Student: The target is a bromodomain-containing protein from Plasmodium: SFNKQWYLLANQIIQSLSKYEGGHIFEKLVDAKKQNCPDYYDVIKNPMSFSCVKTKLKKGQYGLPTEFIKDVQLIFDNCSLYNTSGSLVAITGKNIEAYFNNQLIVTGYNNFVTKANTINERLQKVEDENLE

The starting design is a 74-residue minibinder: SERAEELMMLTTLANMLITQLRRAERARAESGSEEDDREIERVERRLELVRRFLAKLGVDVDIDYLRKKFALDD

Computed backbone of the complex, before any changes:
Amino acid sequence: SFNKQWYLLANQIIQSLSKYEGGHIFEKLVDAKKQNCPDYYDVIKNPMSFSCVKTKLKKGQYGLPTEFIKDVQLIFDNCSLYNTSGSLVAITGKNIEAYFNNQLIVTGYNNFVTKANTINERLQKVEDENLE
Amino acid sequence: SERAEELMMLTTLANMLITQLRRAERARAESGSEEDDREIERVERRLELVRRFLAKLGVDVDIDYLRKKFALDD
Repeated sequence: SFNKQWYLLANQIIQSLSKYEGGHIFEKLVDAKKQNCPDYYDVIKNPMSFSCVKTKLKKGQYGLPTEFIKDVQLIFDNCSLYNTSGSLVAITGKNIEAYFNNQLIVTGYNNFVTKANTINERLQKVEDENLE
Repeated sequence: SERAEELMMLTTLANMLITQLRRAERARAESGSEEDDREIERVERRLELVRRFLAKLGVDVDIDYLRKKFALDD
């Protein structure tokens, strides 16, 4: 089915991010004590990690292909927000973000995003016209 | 054919909406927020539209059938 196809690709992509150089930094949610980041959860209100995304994929908790993208992007956005520009963690996050964006193109994941958007726009147009 | 293409589009849309409905129902069960209730209503309204279009094409199915058909983890 349509959802099974992009779920398969999403699983492939998230696994490749975990294996990318430095990806382990983003695998689990930040432990503020162990990682000496006592203010992390004061700054980051919407934490996310590769393991969280993997769990949501396993449990079928994404309804649209863009929702997977938003969660993964949130990981990198949190990284840029918390970490000083030029730090190793910030640079690593930017490198993996660039790799992620390329994977969306080369795997064809973005084709499912486009198709979902087109179908949703047609449905929204029918709803707006109130053809009942 | 145009009928086959329309059926594929409607089937794809039903799949997407059932998954969104299950996600919204799960979220409501965890939080009980008004936003979750509004999302469920929005998705149910859209799913009813899809059911009506399928019926016009001669496919007479109800929502319970669609829930079973598009379960991700059977």

Tutor: All the structures and binding outcomes here are computed predictions, with no affinity measurements behind them.

Student: What does R23L do? The binder's Arg23, in helix 1, lies against target Gln61 and forms a salt bridge with target Glu67.

Tutor: The mutation is predicted to be damaging, and no reliable binding pose emerges. Leucine is shorter and uncharged, so losing the salt bridge is a plausible cause.

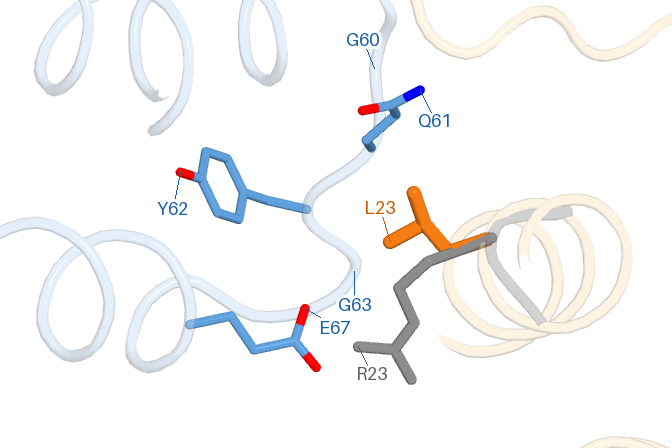
R23L laid onto the earlier design's pose near target Gln61 and Glu67, with the old side chain gray, the new one orange and target residues blue. Throughout, dashed lines are the polar contacts of just the one model drawn; the text counts only contacts that most of the models share.

Student: And Q20A/R52M/D73E? The binder's Gln20 rests on target Gly63 and Leu64, while Arg52 and Asp73 have no lasting contacts.

Tutor: Predicted binding is weaker, and the variant's placement is uncertain. Alanine may be too short to reach that target loop, although the other mutations could contribute.

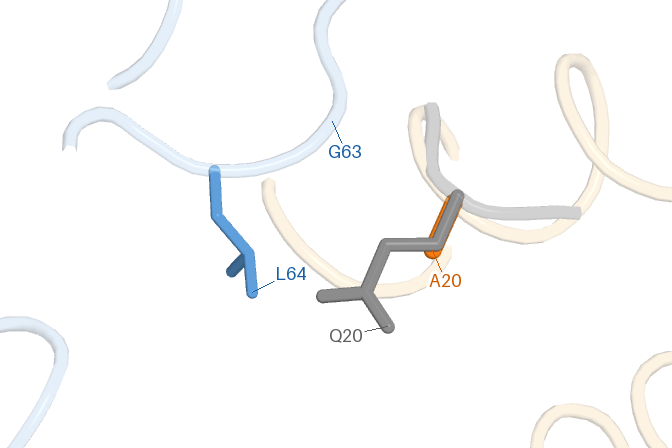
Q20A beside target Gly63 and Leu64.

Student: What about M16I/L54F? Met16, in the binder's first helix, nestles against target Phe2 and Ala116. Leu54, in helix 2, makes no steady contact.

Tutor: This pair is predicted to be damaging. Without a trustworthy pose, I cannot tell whether the branched isoleucine or the bulkier phenylalanine is responsible.

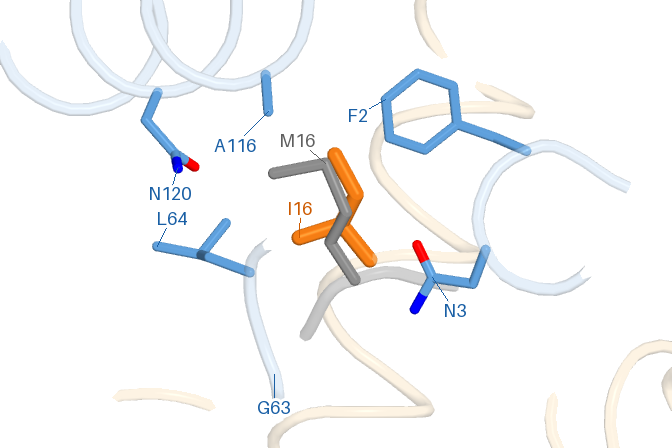
M16I among target Phe2, Leu64 and Ala116.

Student: How does R23N/R46K/R52L fare? Besides Arg23 and the unengaged Arg52, it changes the binder's Arg46, which lies along target Leu123, hydrogen-bonds to Gln124 and pairs with Glu127.

Tutor: Predicted binding weakens, again with no dependable pose. Asparagine cannot form a salt bridge, and lysine offers fewer hydrogen-bonding options than arginine. Either might matter, so the starting sequence remains the best design so far.

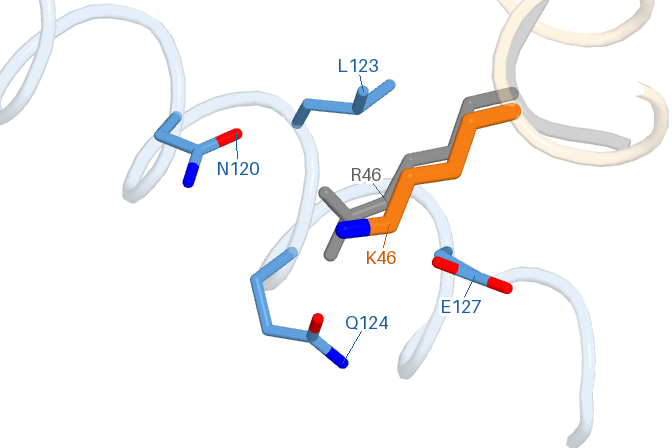
R46K near target Leu123, Gln124 and Glu127.

Student: What happens with E2R/N15S? The binder's Glu2 has no regular partner, and its Asn15 hydrogen-bonds to target Ser1 and Asn3.

Tutor: The pair is predicted to be advantageous and becomes the best design so far. Ser15 makes backbone-involving hydrogen bonds with target Asn3, while Arg2 stays unengaged. Elsewhere, binder Leu72 reaches target Lys4 and binder Gln20 leaves target Leu64. A small polar residue may sit more snugly against the start of the target chain, though this variant cannot separate the mutations.

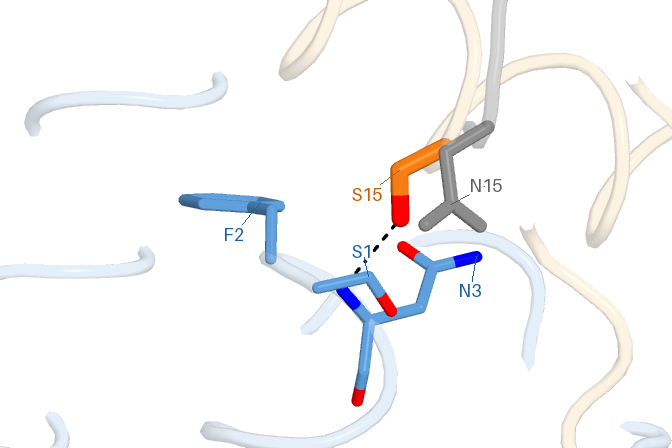
N15S next to target Ser1, Phe2 and Asn3.

Student: Suppose we add M16I alone. In this design, the binder's Met16 touches target Phe2, Ala116 and Ile119.

Tutor: Predicted binding is stronger, so M16I is carried forward. Ile16 keeps target Phe2 and Ala116 and trades Ile119 for Leu64. Its compact, less flexible side chain probably suits this hydrophobic hollow. The earlier result with M16I could reflect L54F, or the absence of E2R/N15S.

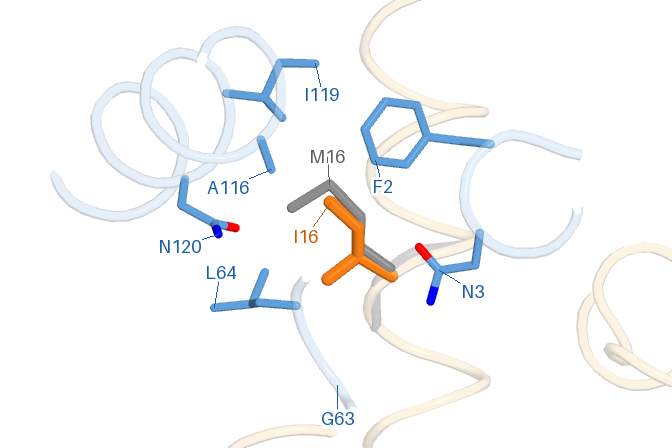
M16I with target Phe2, Leu64, Ala116 and Ile119.

Student: What of S31R? The binder's Ser31, in helix 1, has no steady contact with the target.

Tutor: It is predicted to be tolerated, with essentially no change. Arg31 finds no partner either, which probably explains why. The best design so far keeps its serine.

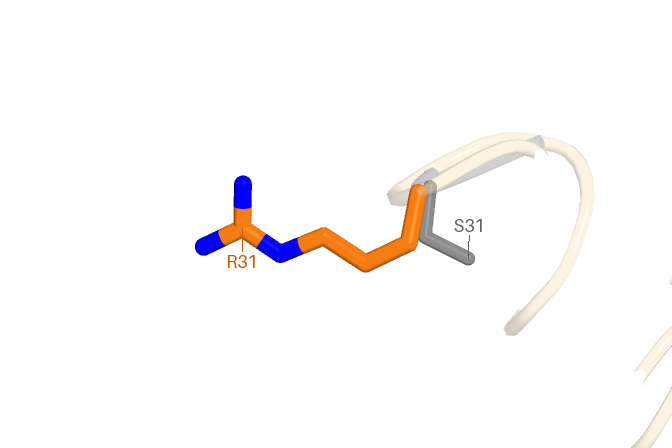
S31R, with no target residue close enough to be drawn.

Student: How about L13P/R52I? The binder's Leu13 sits on target Ile119 and Leu123, and its Arg52 just grazes target Asn130.

Tutor: Predicted binding is far weaker, and no convincing complex forms. Proline lacks the backbone NH that a helix needs, so it likely distorts helix 1 while removing leucine's hydrophobic contact. A contribution from R52I remains possible.

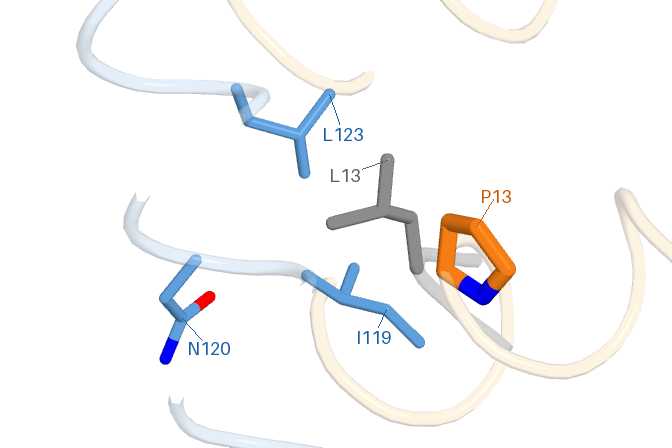
L13P facing target Ile119, Asn120 and Leu123.

Student: And M8E/T12I/E44K? On the binder, Met8 brushes target Lys115, Thr12 lies against target Phe2 and Ile119, and Glu44 has no steady partner.

Tutor: Together they are predicted to be advantageous, and all three join the best design so far. Ile12 retains target Phe2 and Ile119 and adds Lys115. Glu8 only skims that lysine, Lys44 stays unengaged, and binder Ser15 stops resting on target Phe2. Replacing threonine's hydroxyl with hydrocarbon should suit such nonpolar neighbors, but the charge changes might help too, and none is isolated.

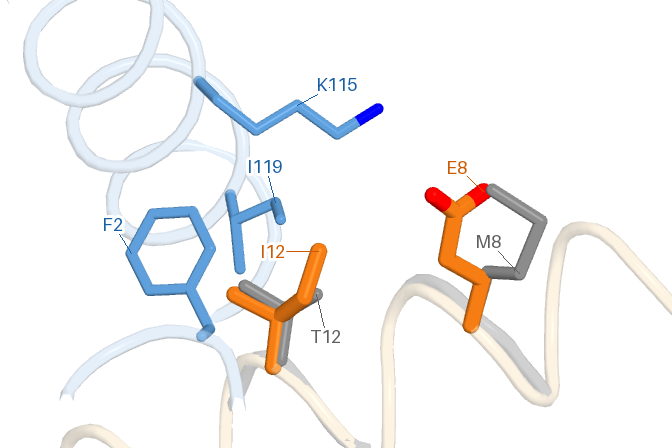
T12I and M8E near target Phe2, Lys115 and Ile119.

Student: What does F53W/L72F/D73W do? The binder's Phe53 rests on target Val126. In its tail, Leu72 meets target Asn3 and Tyr7, and Asp73 hardly reaches target Lys4.

Tutor: The combination is predicted to be damaging. Trp53 keeps target Val126, Phe72 adds Lys4, and Trp73 lies against Gly60. Binder Arg46 also gains a hydrogen bond to target Asn120. These contacts don't explain the decline, and show that touching more of the target need not improve a design.

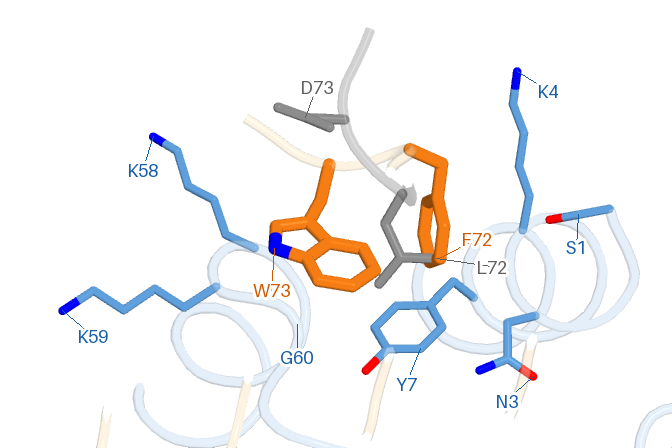
L72F and D73W near target Asn3, Lys4, Tyr7 and Gly60.

Student: What about L13Y, at the binder leucine that covers target Ile119 and Leu123?

Tutor: Predicted binding drops sharply. Tyr13 touches the same target residues, while binder Leu17 gains target Leu123 and binder Ser15 loses its packing against target Asn3. Perhaps the large ring shifts helix 1. With the proline variant, this suggests the site prefers a medium-sized aliphatic residue that suits a helix.

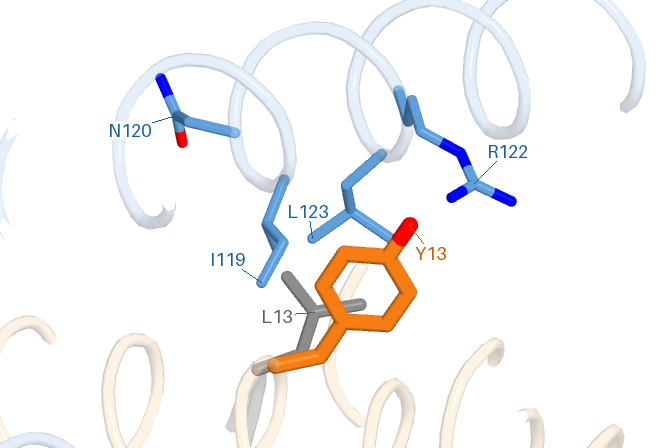
L13Y against target Ile119 and Leu123.

Student: And R23E? The binder's Arg23 now lies against target Gln61, hydrogen-bonds to its backbone and pairs with target Glu67.

Tutor: That is predicted to be severely damaging. Glu23 still touches target Gln61 but loses the hydrogen bond and the salt bridge. It also brings a negative charge near target Glu67, which likely repels it.

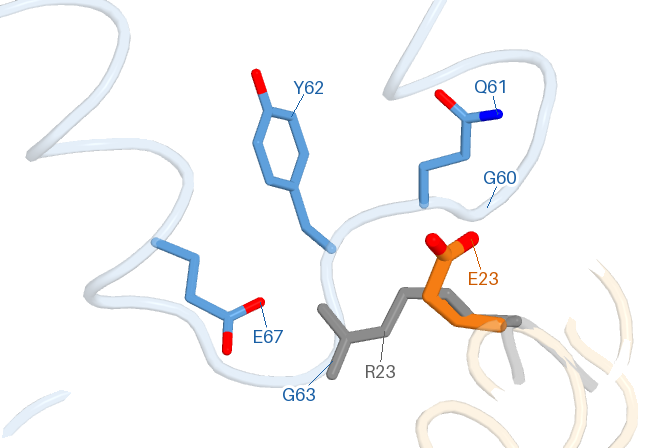
R23E near target Gln61 and Glu67.

Student: How does E8Y/R23K/R52L compare? The binder's Glu8 skims target Lys115, Arg23 holds target Gln61 and Glu67, and Arg52 has no stable contact.

Tutor: Predicted binding is much weaker. Lys23 keeps the salt bridge and the packing but loses the hydrogen bond to target Gln61's backbone. Tyr8 and Leu52 have no steady partners, although binder Ser15 gains contacts with target Ser1 and Phe2. Positive charge alone may be insufficient, since arginine's broad guanidinium group can serve both partners at once. The accompanying mutations leave that uncertain.

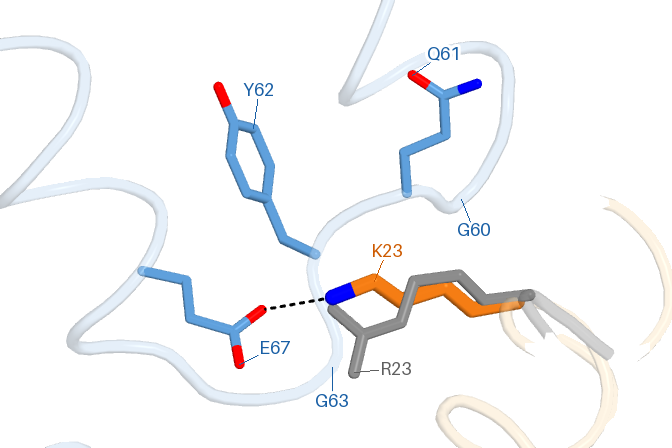
R23K near target Gln61 and Glu67.

Student: What happens with L49A/L72V? The binder's Leu49 lightly touches target Leu123, Glu127 and Asn130, and its Leu72 lies on target Asn3 and Tyr7.

Tutor: This variant is predicted to be very damaging. Ala49 loses its hold on the target, while Val72 keeps leucine's partners and adds target Lys4. Binder Phe53 also leaves target Val126, and binder Gln20 leaves target Gly63. Leu49 may help seat helix 2 despite its faint contacts, but L72V could share the blame.

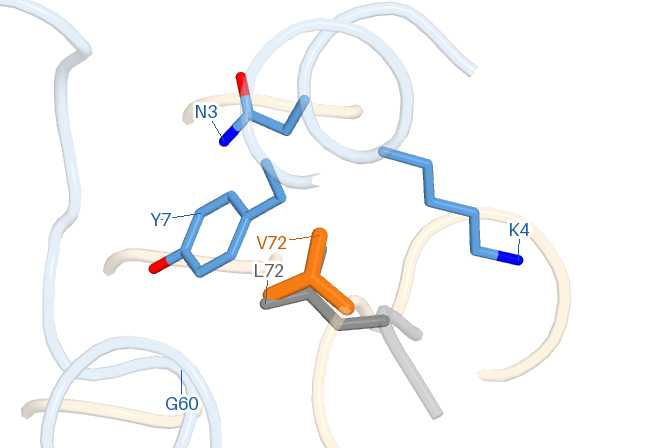
L72V beside target Asn3, Lys4 and Tyr7.

Student: And I16F/D74E? The binder's Ile16 sits among target Phe2, Leu64 and Ala116, and its Asp74 forms a salt bridge with target Lys4.

Tutor: Predicted binding falls steeply, with no reliable pose. Glutamate preserves the charge, so I suspect phenylalanine is too bulky for the hollow, though the effects aren't separated.

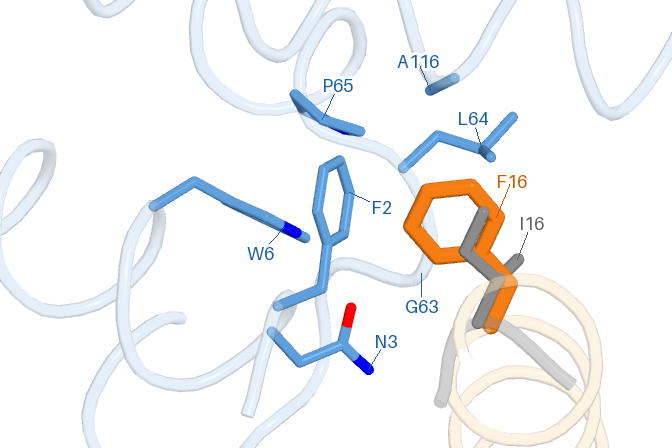
I16F among target Phe2, Trp6, Leu64 and Ala116.

Student: What about I16T/L49R? That changes the same hollow-filling binder isoleucine, plus the leucine that grazes target Leu123, Glu127 and Asn130.

Tutor: These mutations are predicted to be highly damaging, and the binder cannot be placed with confidence. Threonine is branched like isoleucine but smaller and polar, so it may fill the hollow poorly. Arg49 could also disturb helix 2's fit.

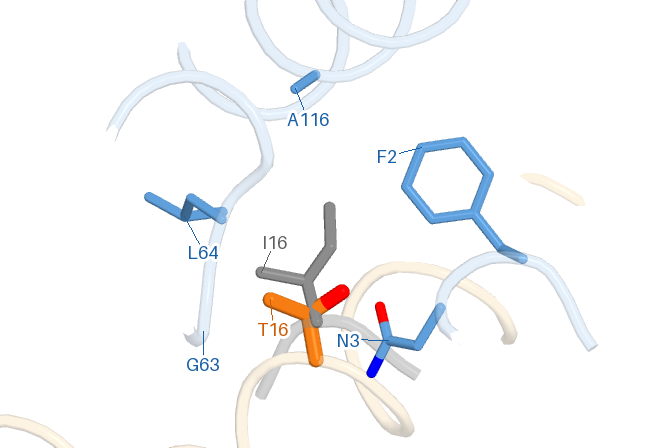
I16T among target Phe2, Leu64 and Ala116.

Student: What does S15N do? The binder's Ser15 nestles against target Asn3 and hydrogen-bonds with it through the backbone.

Tutor: Restoring asparagine makes predicted binding far weaker. Asn15 still touches target Asn3 and hydrogen-bonds to the backbones of target Phe2 and Asn3, while binder Leu17 gains target Leu123. The contacts alone don't explain the loss, though the larger side chain may displace the helix. This single mutation shows that serine matters here, and suggests it contributed to the E2R/N15S gain.

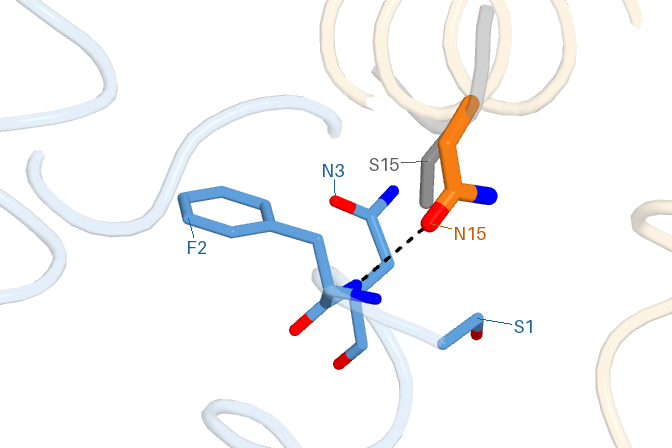
S15N next to target Ser1, Phe2 and Asn3.

Student: How does R23L fare in this background, where the binder's Arg23 engages target Gln61 and Glu67?

Tutor: It is predicted to be damaging here too. Leu23 keeps only the packing on target Gln61. Binder Ser15 also stops lying against target Asn3, and binder Gln20 leaves target Gly63. Arginine's polar bonds probably help hold this stretch of helix in place.

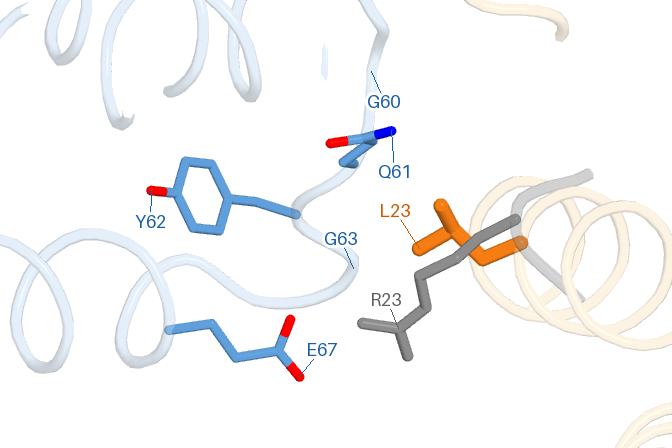
R23L beside target Gln61, Gly63 and Glu67.

Student: Which design is best overall?

Tutor: The one carrying E2R/M8E/T12I/N15S/M16I/E44K. Its predicted binding is far stronger than the starting design's, and its interface is modelled with confidence. Its sequence is: SRRAEELEMLTILASILITQLRRAERARAESGSEEDDREIERVKRRLELVRRFLAKLGVDVDIDYLRKKFALDD

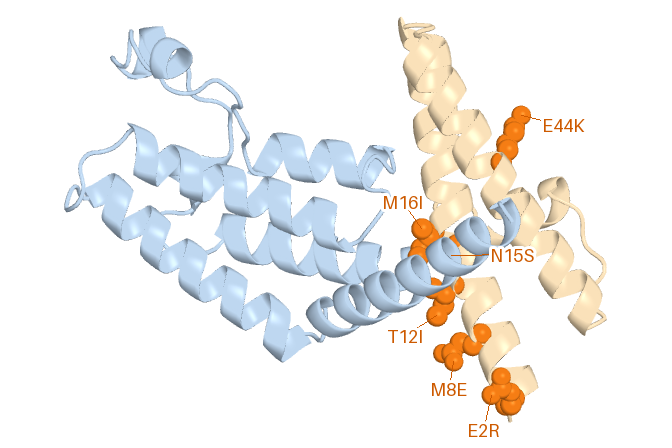
The whole final complex, with the target pale blue, the binder pale orange and side chains that differ from the start as orange spheres.

Student: So what does this target want from a binder?

Tutor: The predictions favor a helix presenting medium-sized aliphatic side chains. Binder Met9, Ile12, Leu13 and Ile16 cover the patch formed by target Phe2, Leu64, Ala116, Ile119 and Leu123. Isoleucine at 16 and leucine at 13 have direct support, whereas isoleucine at 12 arrived with other mutations.

Alongside that patch, they favor a small polar serine at binder position 15 against target Asn3, and arginine at 23 reaching both target Gln61's backbone and Glu67. With less certainty, they support keeping Gln20 on target Gly63, Arg46 at target Gln124 and Glu127, Leu49 and Phe53 on helix 2, and the tail's Leu72 and Asp74 by target Asn3, Tyr7 and Lys4.

They argue against tyrosine at 13, asparagine at 15 and replacing Arg23, especially with an acid. Variants with several mutations also caution against proline at 13, aromatic or polar residues at 16, and extra aromatic bulk at 53 and in the tail.